The starting design was a 73-residue minibinder directed against the protein component of ribonuclease P from Bacillota. It lay on the target through its second and third helices, the loop between them and an acidic C-terminal tail.

Target sequence: MKKAYRLKSRLAFQSVYAQGRSVANRAAVVHVLKQQAGTPTRVGFAAGRKLGKAVVRNRAKRRLREAVRLLWPRVRQGYYIVVIARQAALDMPFPELRQKVEELFERAGLLQREG

Starting design: QPPSAAAILDRLEALARALEAGDTSIPDEELIDAFEDYVLDPAATARARRIMTRFLAQVPFSKLIDFDGEEDQ

Co-folded model of the target and the binder:
């Protein structure tokens, strides 16, 4: 995943949490805040401190980053997105995690229509 | 047992009020726990937005959650 579409700003993360909407499943919660037309979509990743030690939290974030990277060609522009790991994501095989993340993006209206 | 959306917001608002009043006795763990309840089961309401904005004005974001962004000016 190119760093250019990473959400990196503390203030942007705070805006998404404070102002955005969300969808959730066993693997993750996806928070979404719509931006002005023409704004590139950016995605950031987070893990709650209760998930475990730093190594565990970093692993969860990496797995979610990879799942989103594979979806990225289908992601609509104009959104700030934060993906938060839930505990089940740690034990889930990657193909299942990938499907769960896709389901969240679809439910949030973040995926382009496919023919 | 998961708290209701109203209970989550009531707790965040109470914590924000205490911090605004200068309460220094609140453990970081309590702030973290309240915040995590919200971000893992959020409500998309005007009340939630006001309370979250108010809460985040009082607590450094990096204290609350492990995120892959940077502190920017």
């Amino acid at each position: 995943m190119k760093k250019a579409y990473r959400l990196k700003s503390r203030l942007a993360f705070q805006s998404v949490y404070a102002q955005g909407r969300s969808v959730a499943n066993r693997a993750a919660v996806v928070h979404v805040l719509k931006q002005q037309a023409g704004t590139p979509t950016r995605v950031g990743f987070a893990a709650g401190r209760k998930l475990g030690k730093a190594v565990v939290r970093n692993r969860a974030k990496r797995r979610l980053r990879e799942a989103v990277r594979l979806l990225w060609p289908r992601v609509r522009q104009g959104y700030y997105i934060v993906v938060i790991a839930r505990q089940a994501a740690l034990d889930m095989p990657f193909p299942e995690l990938r499907q769960k993340v896709e389901e969240l993006f679809e439910r949030a209206g973040l995926l382009q229509r496919e023919g | 047992q998961p708290p209701s959306a109203a209970a989550i917001l009531d707790r965040l608002e109470a914590l924000a009020r205490a911090l605004e009043a200068g309460d220094t006795s609140i453990p970081d763990e309590e702030l973290i726990d309240a915040f995590e309840d919200y971000v893992l089961d959020p409500a998309a309401t005007a009340r939630a937005r006001r309370i979250m904005t108010r809460f985040l004005a009082q607590v450094p974001f990096s204290k609350l959650i492990d995120f892959d962004g940077e502190e920017d000016q």

From the second helix, Phe35 and Val39 rested against target Tyr17, while Asp33 and Glu36 met target Lys50. In the tail, Phe61 and Phe67 covered target Arg10 and Phe13, and Asp66 and Asp68 formed salt bridges and backbone hydrogen bonds. All structures and outcomes described here were computed, and none was confirmed by experiment. Each trial was built on and compared with the best design so far, called the reference.

## Trial 1

When Glu70Leu was introduced, the predicted verdict for binding was no change. The tail glutamate had grazed target Lys8, whereas leucine settled against target Phe13 and Arg42 in a shifted pose. Binder Phe67 and Asp68 gave up some packing, perhaps offsetting the gain. The starting design remained the reference.

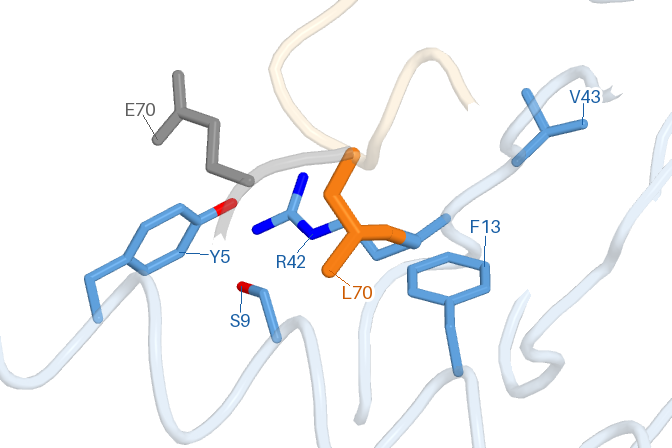
Glu70Leu near target Phe13 and Arg42, with the old binder overlaid on the new pose, the old side chain gray, the new one orange and target residues blue. The close-ups each come from a single predicted structure, whose polar contacts are dashed; the text follows the consensus of the predictions, so the two can differ.

## Trial 2

The changes were Glu36Gln+Lys63Thr+Asp66Thr, and the predicted hold on the target was looser. Binder Glu36 and Lys63 had hydrogen-bonded to target Arg49, and Asp66 had paired with target Arg57 and Lys61. The variant could not be placed reliably and was dropped. Losing two acids beside a basic surface may have mattered, but no single change could be blamed.

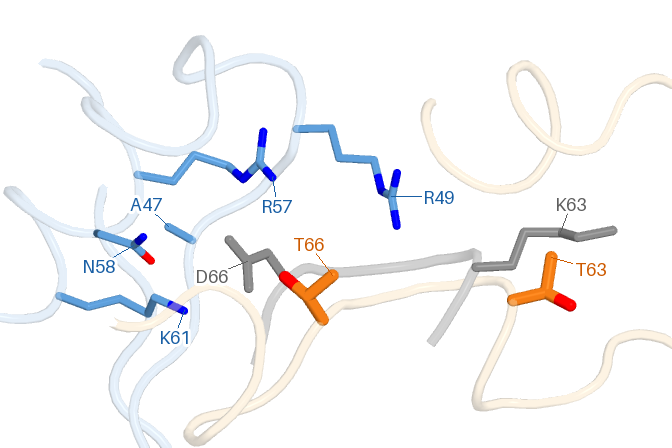
Asp66Thr and Lys63Thr beside target Arg49, Arg57 and Lys61.

## Trial 3

After Phe35Leu, the binder was predicted to hold on about as tightly as the reference, which was retained. Leucine did not keep the phenylalanine's contact with target Tyr17, suggesting that this aromatic pairing on the second helix was dispensable.

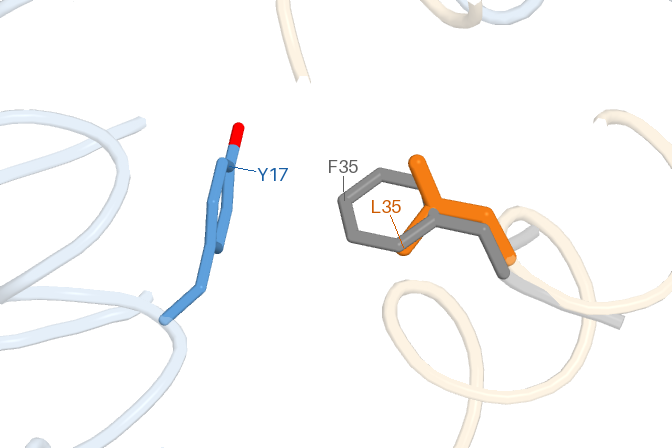
Phe35Leu beside target Tyr17.

## Trial 4

With Ala43Ile+Ala44Asn+Phe67Tyr, the computed verdict for binding was improvement, and the variant became the reference. In the connecting loop, Ile43 brushed target Ser22, while Asn44 kept the alanine's contact with target Arg21 and added hydrogen bonds to Ser22. In the tail, Tyr67 stayed on target Arg10 and Phe13 and also reached Ala46. The asparagine's amide offered a plausible explanation, although its effect was not isolated.

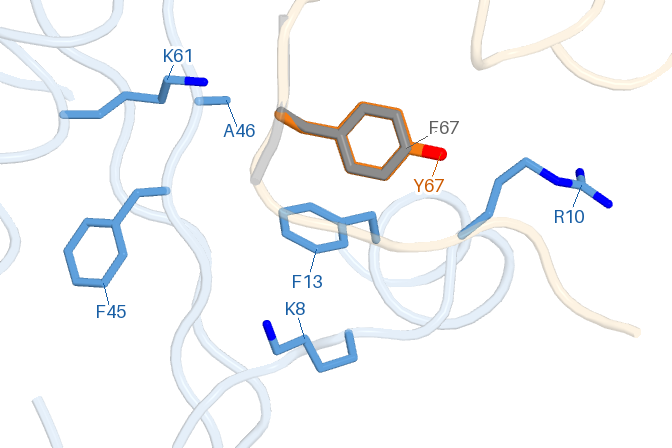
Phe67Tyr among target Arg10, Phe13, Phe45 and Ala46.

## Trial 5

Phe35Ile+Glu36Asp+Asp72Glu loosened the modelled hold and was discarded. Ile35 lost touch with target Tyr17, the shorter Asp36 kept target Lys50 but lost Gly48 and Arg49, and Glu72 found no lasting partner. The backbone hydrogen bond from binder Val39 to target His31 also vanished. Isoleucine and aspartate may have fitted the second helix poorly.

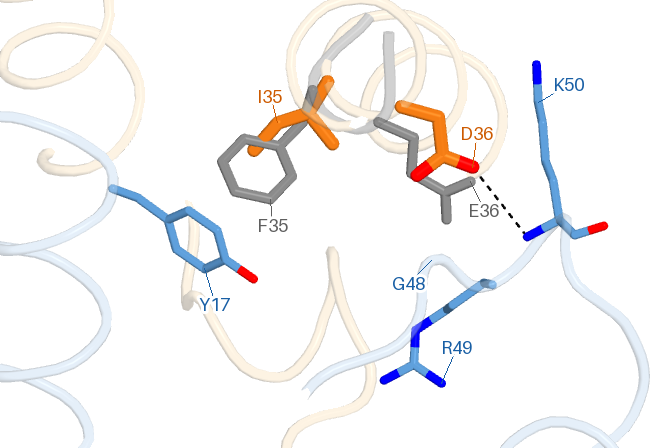
Glu36Asp and Phe35Ile with target Tyr17, Gly48, Arg49 and Lys50.

## Trial 6

After Asp41Lys, the binder was expected to hold on more tightly than the reference, and the change was carried forward. The contacts did not explain this: the loop aspartate had lacked a stable partner, lysine only skimmed target Ser22, and binder Asn44 lost a hydrogen bond to that serine. A change in local charge or loop shape may have been responsible.

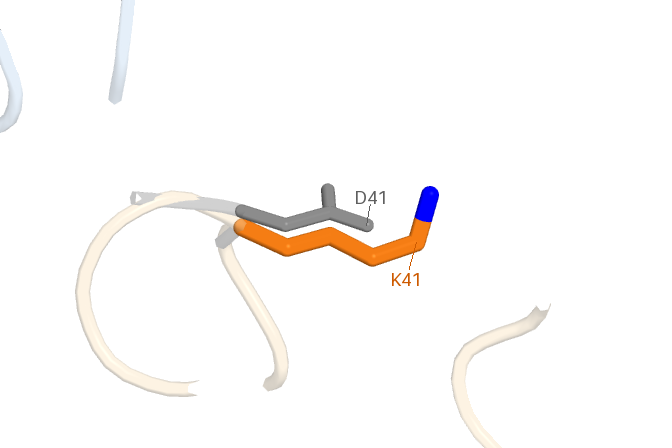
Asp41Lys, with no target residue near enough to be drawn.

## Trial 7

When Phe35Tyr+Asp72Thr+Gln73Ser was introduced, the prediction was impaired binding, so the reference stood. Tyr35 lay against target Tyr17 as phenylalanine had, and the two terminal positions remained free. Binder Ile65 slipped off target Ala46, but the contacts gave no clear cause.

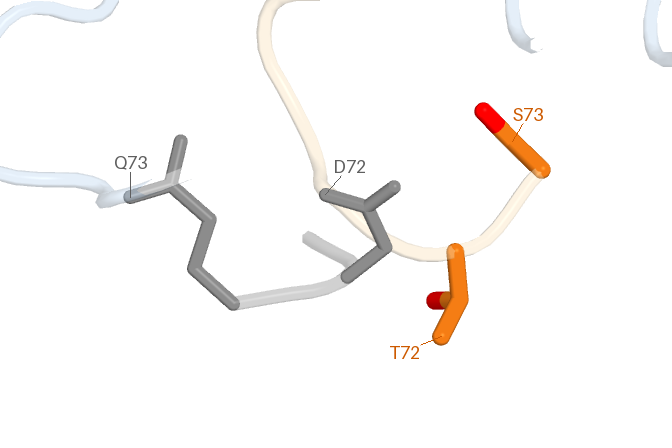
Asp72Thr and Gln73Ser, with the old binder overlaid on the new pose and no target residue nearby.

## Trial 8

The change was Lys41Ser, and the computed hold was neither tighter nor looser. Like lysine, serine grazed target Ser22, and it also brushed Arg86. Since a small neutral residue served as well, the earlier gain probably came from removing aspartate rather than from adding a positive charge. Lys41 was kept.

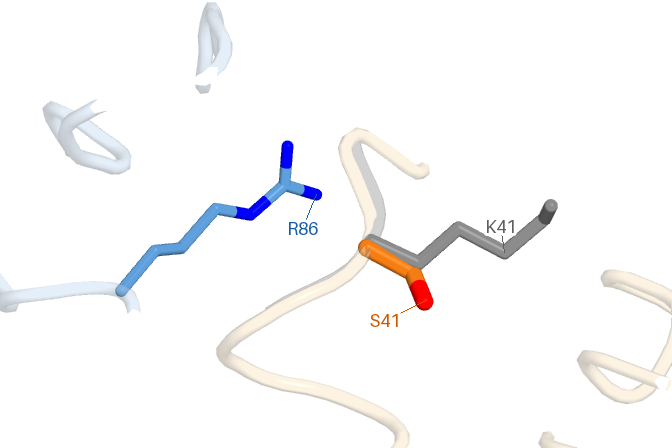
Lys41Ser beside target Arg86.

## Trial 9

After Ile43Leu+Ser62Asn+Gln73Asn, the modelled binder held on about as tightly as the reference, which stayed in place. Leu43 touched target Ser22 as lightly as isoleucine had, Asn62 came just within reach of target Arg49, and position 73 remained unengaged. All three sites appeared peripheral.

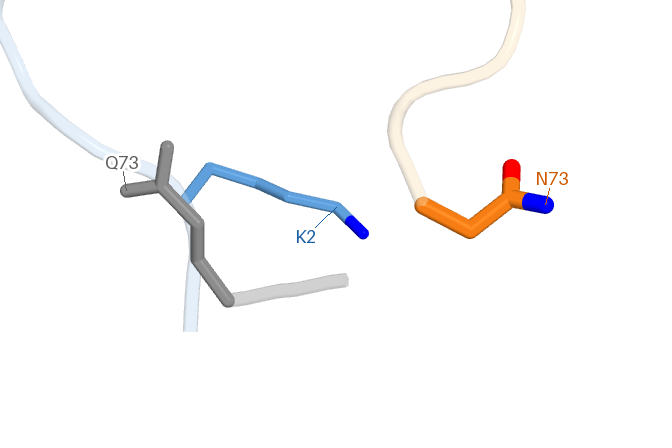
Gln73Asn near target Lys2, with the old binder overlaid on the new pose.

## Trial 10

With Asp72Glu alone, the predicted verdict for binding was no change, and aspartate was retained. Neither acid made lasting contact from the end of the tail. This pointed to the helix changes as the likelier source of the loss in trial 5.

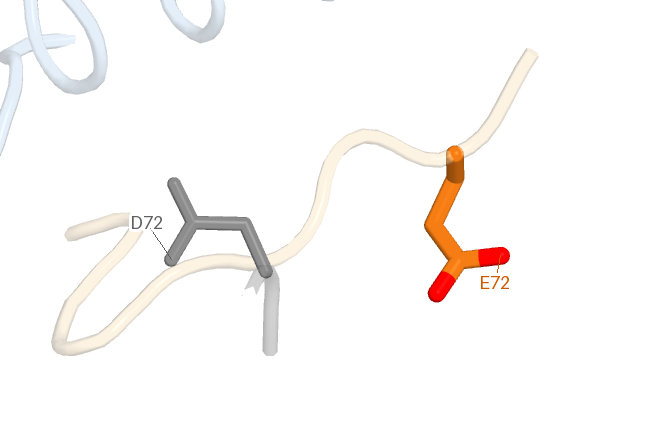
Asp72Glu, with the old binder superposed on the new pose and no target residue in range.

## Trial 11

The change was Asp68Ser, and the predicted hold was far tighter, making this variant the reference. Aspartate had formed a salt bridge with target Arg6 and paired its backbone with target Phe45. Serine gave these up and rested on target Arg10.

Elsewhere, binder Tyr67 gained packing and a backbone hydrogen bond with target Tyr17, and binder Val39 closed onto target His31, although binder Glu36 and Tyr38 lost contacts. The aspartate's favorable-looking interactions may have held the tail away from a better arrangement.

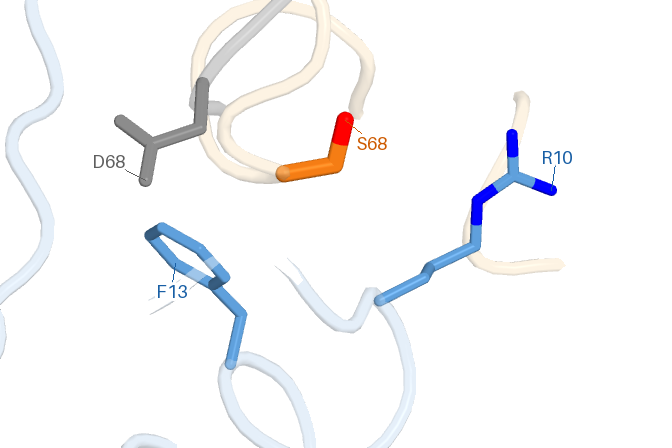
Asp68Ser near target Arg10 and Phe13, with the old binder overlaid on the new pose.

## Trial 12

After Glu71Lys, the binder was predicted to hold on about as tightly as the reference, and the change was not adopted. Reversing the charge removed a salt bridge to target Lys61 and left lysine without a partner. An ion pair near a mobile chain end probably contributed little.

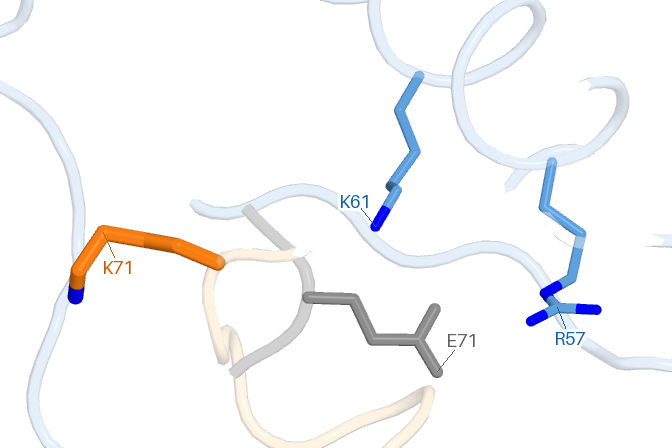
Glu71Lys with target Arg57 and Lys61.

## Trial 13

When Val39Thr was introduced, the computed verdict for binding was impairment, and valine was kept. Valine had nestled among target Tyr17, His31 and Ile84. Threonine preserved the backbone hydrogen bond to His31 but no longer packed against it, and binder Tyr67 withdrew from Tyr17 and Ile84. New polar contacts from binder Glu36 and Asp37 did not compensate. Because threonine resembles valine in shape, the likely difficulty was a hydroxyl in a largely nonpolar site.

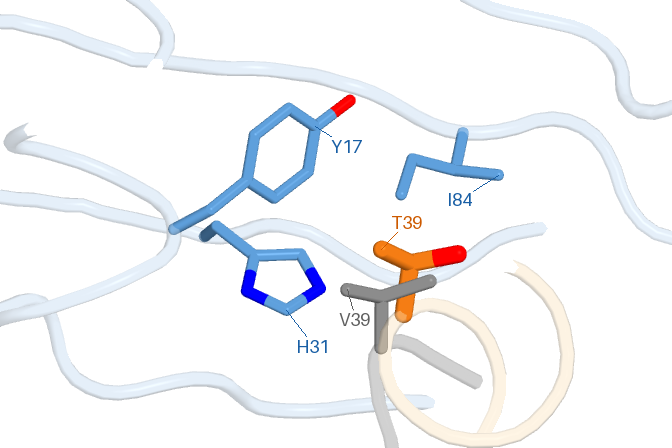
Val39Thr among target Tyr17, His31 and Ile84.

## Trial 14

Asp72Glu, repeated on the newer reference, left the expected hold neither tighter nor looser. Aspartate now grazed target Lys61, and glutamate lost that marginal contact at no apparent cost. The reference was unchanged.

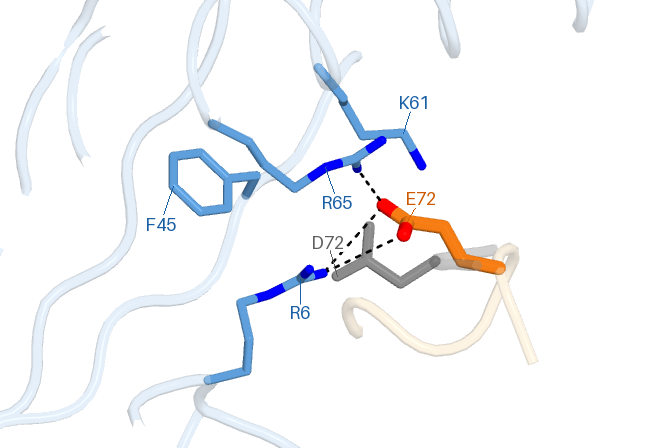
Asp72Glu with target Arg6, Phe45, Lys61 and Arg65.

## Trial 15

After Arg49Asn+Phe61Gln+Asp72Glu, the modelled binder held on about as tightly as the reference and did not replace it. In the third helix, Asn49 kept the arginine's contact with target Gln19 and added Ala18. Gln61 lost the ring's packing with target Phe13 and Tyr17 but stayed on Arg10 and hydrogen-bonded to Gln14, while Glu72 was free. The new contacts may have balanced the lost ones.

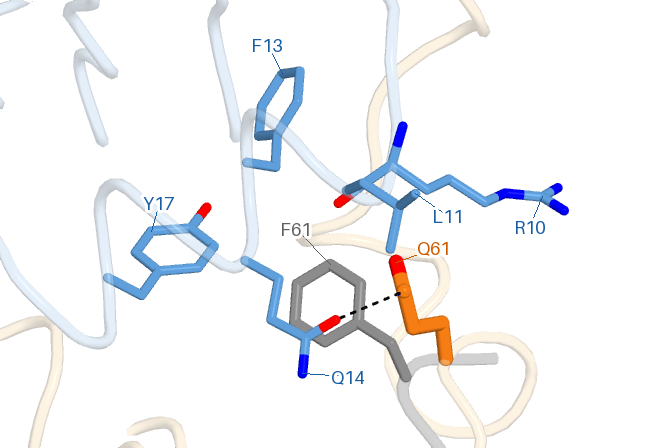
Phe61Gln among target Arg10, Phe13, Gln14 and Tyr17.

## Trial 16

With Asp66Ser, the prediction for binding was no change, and the reference stood. Salt bridges to target Arg49 and Arg57 gave way to glancing contacts with those residues and the stretch from Ala46 to Gly48. In the rearranged tail, at least, this charge seemed unnecessary.

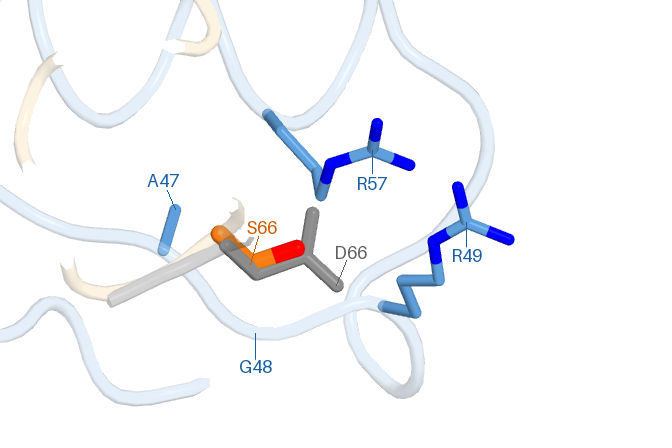
Asp66Ser beside target Ala47, Gly48, Arg49 and Arg57.

## Trial 17

The change was Tyr67Phe, and the computed hold was neither tighter nor looser, so tyrosine remained. Phenylalanine kept the contacts with target Tyr17 and Gly48 but lost Ala46 and Ile84, while binder Glu36 and Asp37 engaged target Lys50. The hydroxyl appeared optional in this setting.

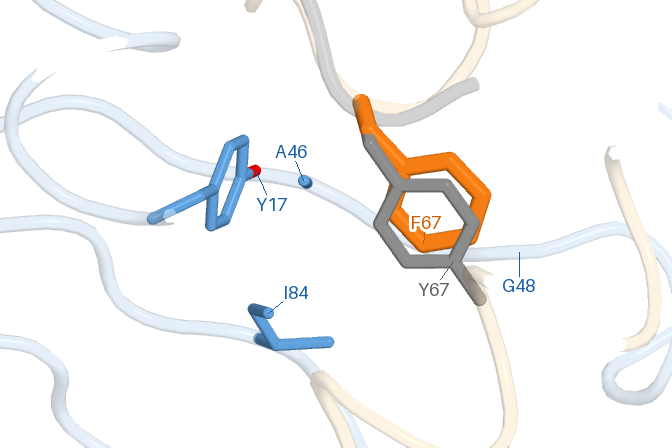
Tyr67Phe among target Tyr17, Ala46, Gly48 and Ile84.

## The best design and the target's preferences

The best design carried Asp41Lys+Ala43Ile+Ala44Asn+Phe67Tyr+Asp68Ser. Its interface was modelled with confidence, and its predicted binding was far better than that of the starting design.

Final design: QPPSAAAILDRLEALARALEAGDTSIPDEELIDAFEDYVLKPINTARARRIMTRFLAQVPFSKLIDYSGEEDQ

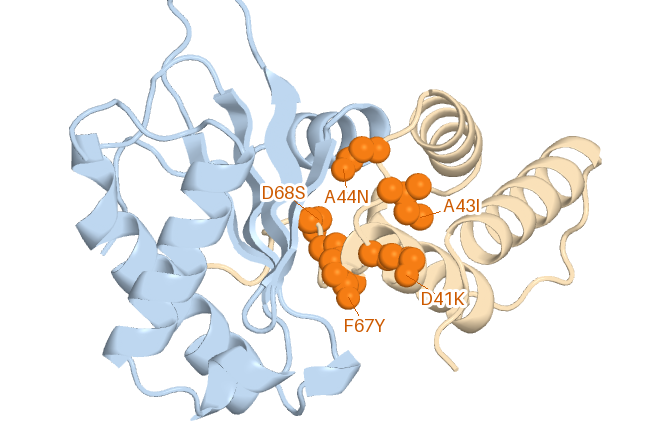
The whole final complex, with the target pale blue, the binder pale orange and side chains that differ from the start as orange spheres.

The predictions favored nonpolar coverage of target Tyr17, His31 and Ile84, supplied by valine at binder position 39 and by tyrosine or phenylalanine at 67. They strongly preferred serine to aspartate at binder position 68, and lysine or serine to aspartate at 41. Binder Asn44 offered a hydrogen bond to target Ser22, although it was tested only alongside other changes.

The clearest things to avoid in the binder were threonine at 39 and aspartate at 41 or 68. Combinations that altered Glu36, or placed isoleucine or tyrosine at 35, also fared worse, without the cause being isolated. The salt bridges from binder positions 66 and 71 could each be given up. Despite the target's many basic residues, the predictions appeared to reward close packing around its Tyr17 more than charge pairing along the binder's tail.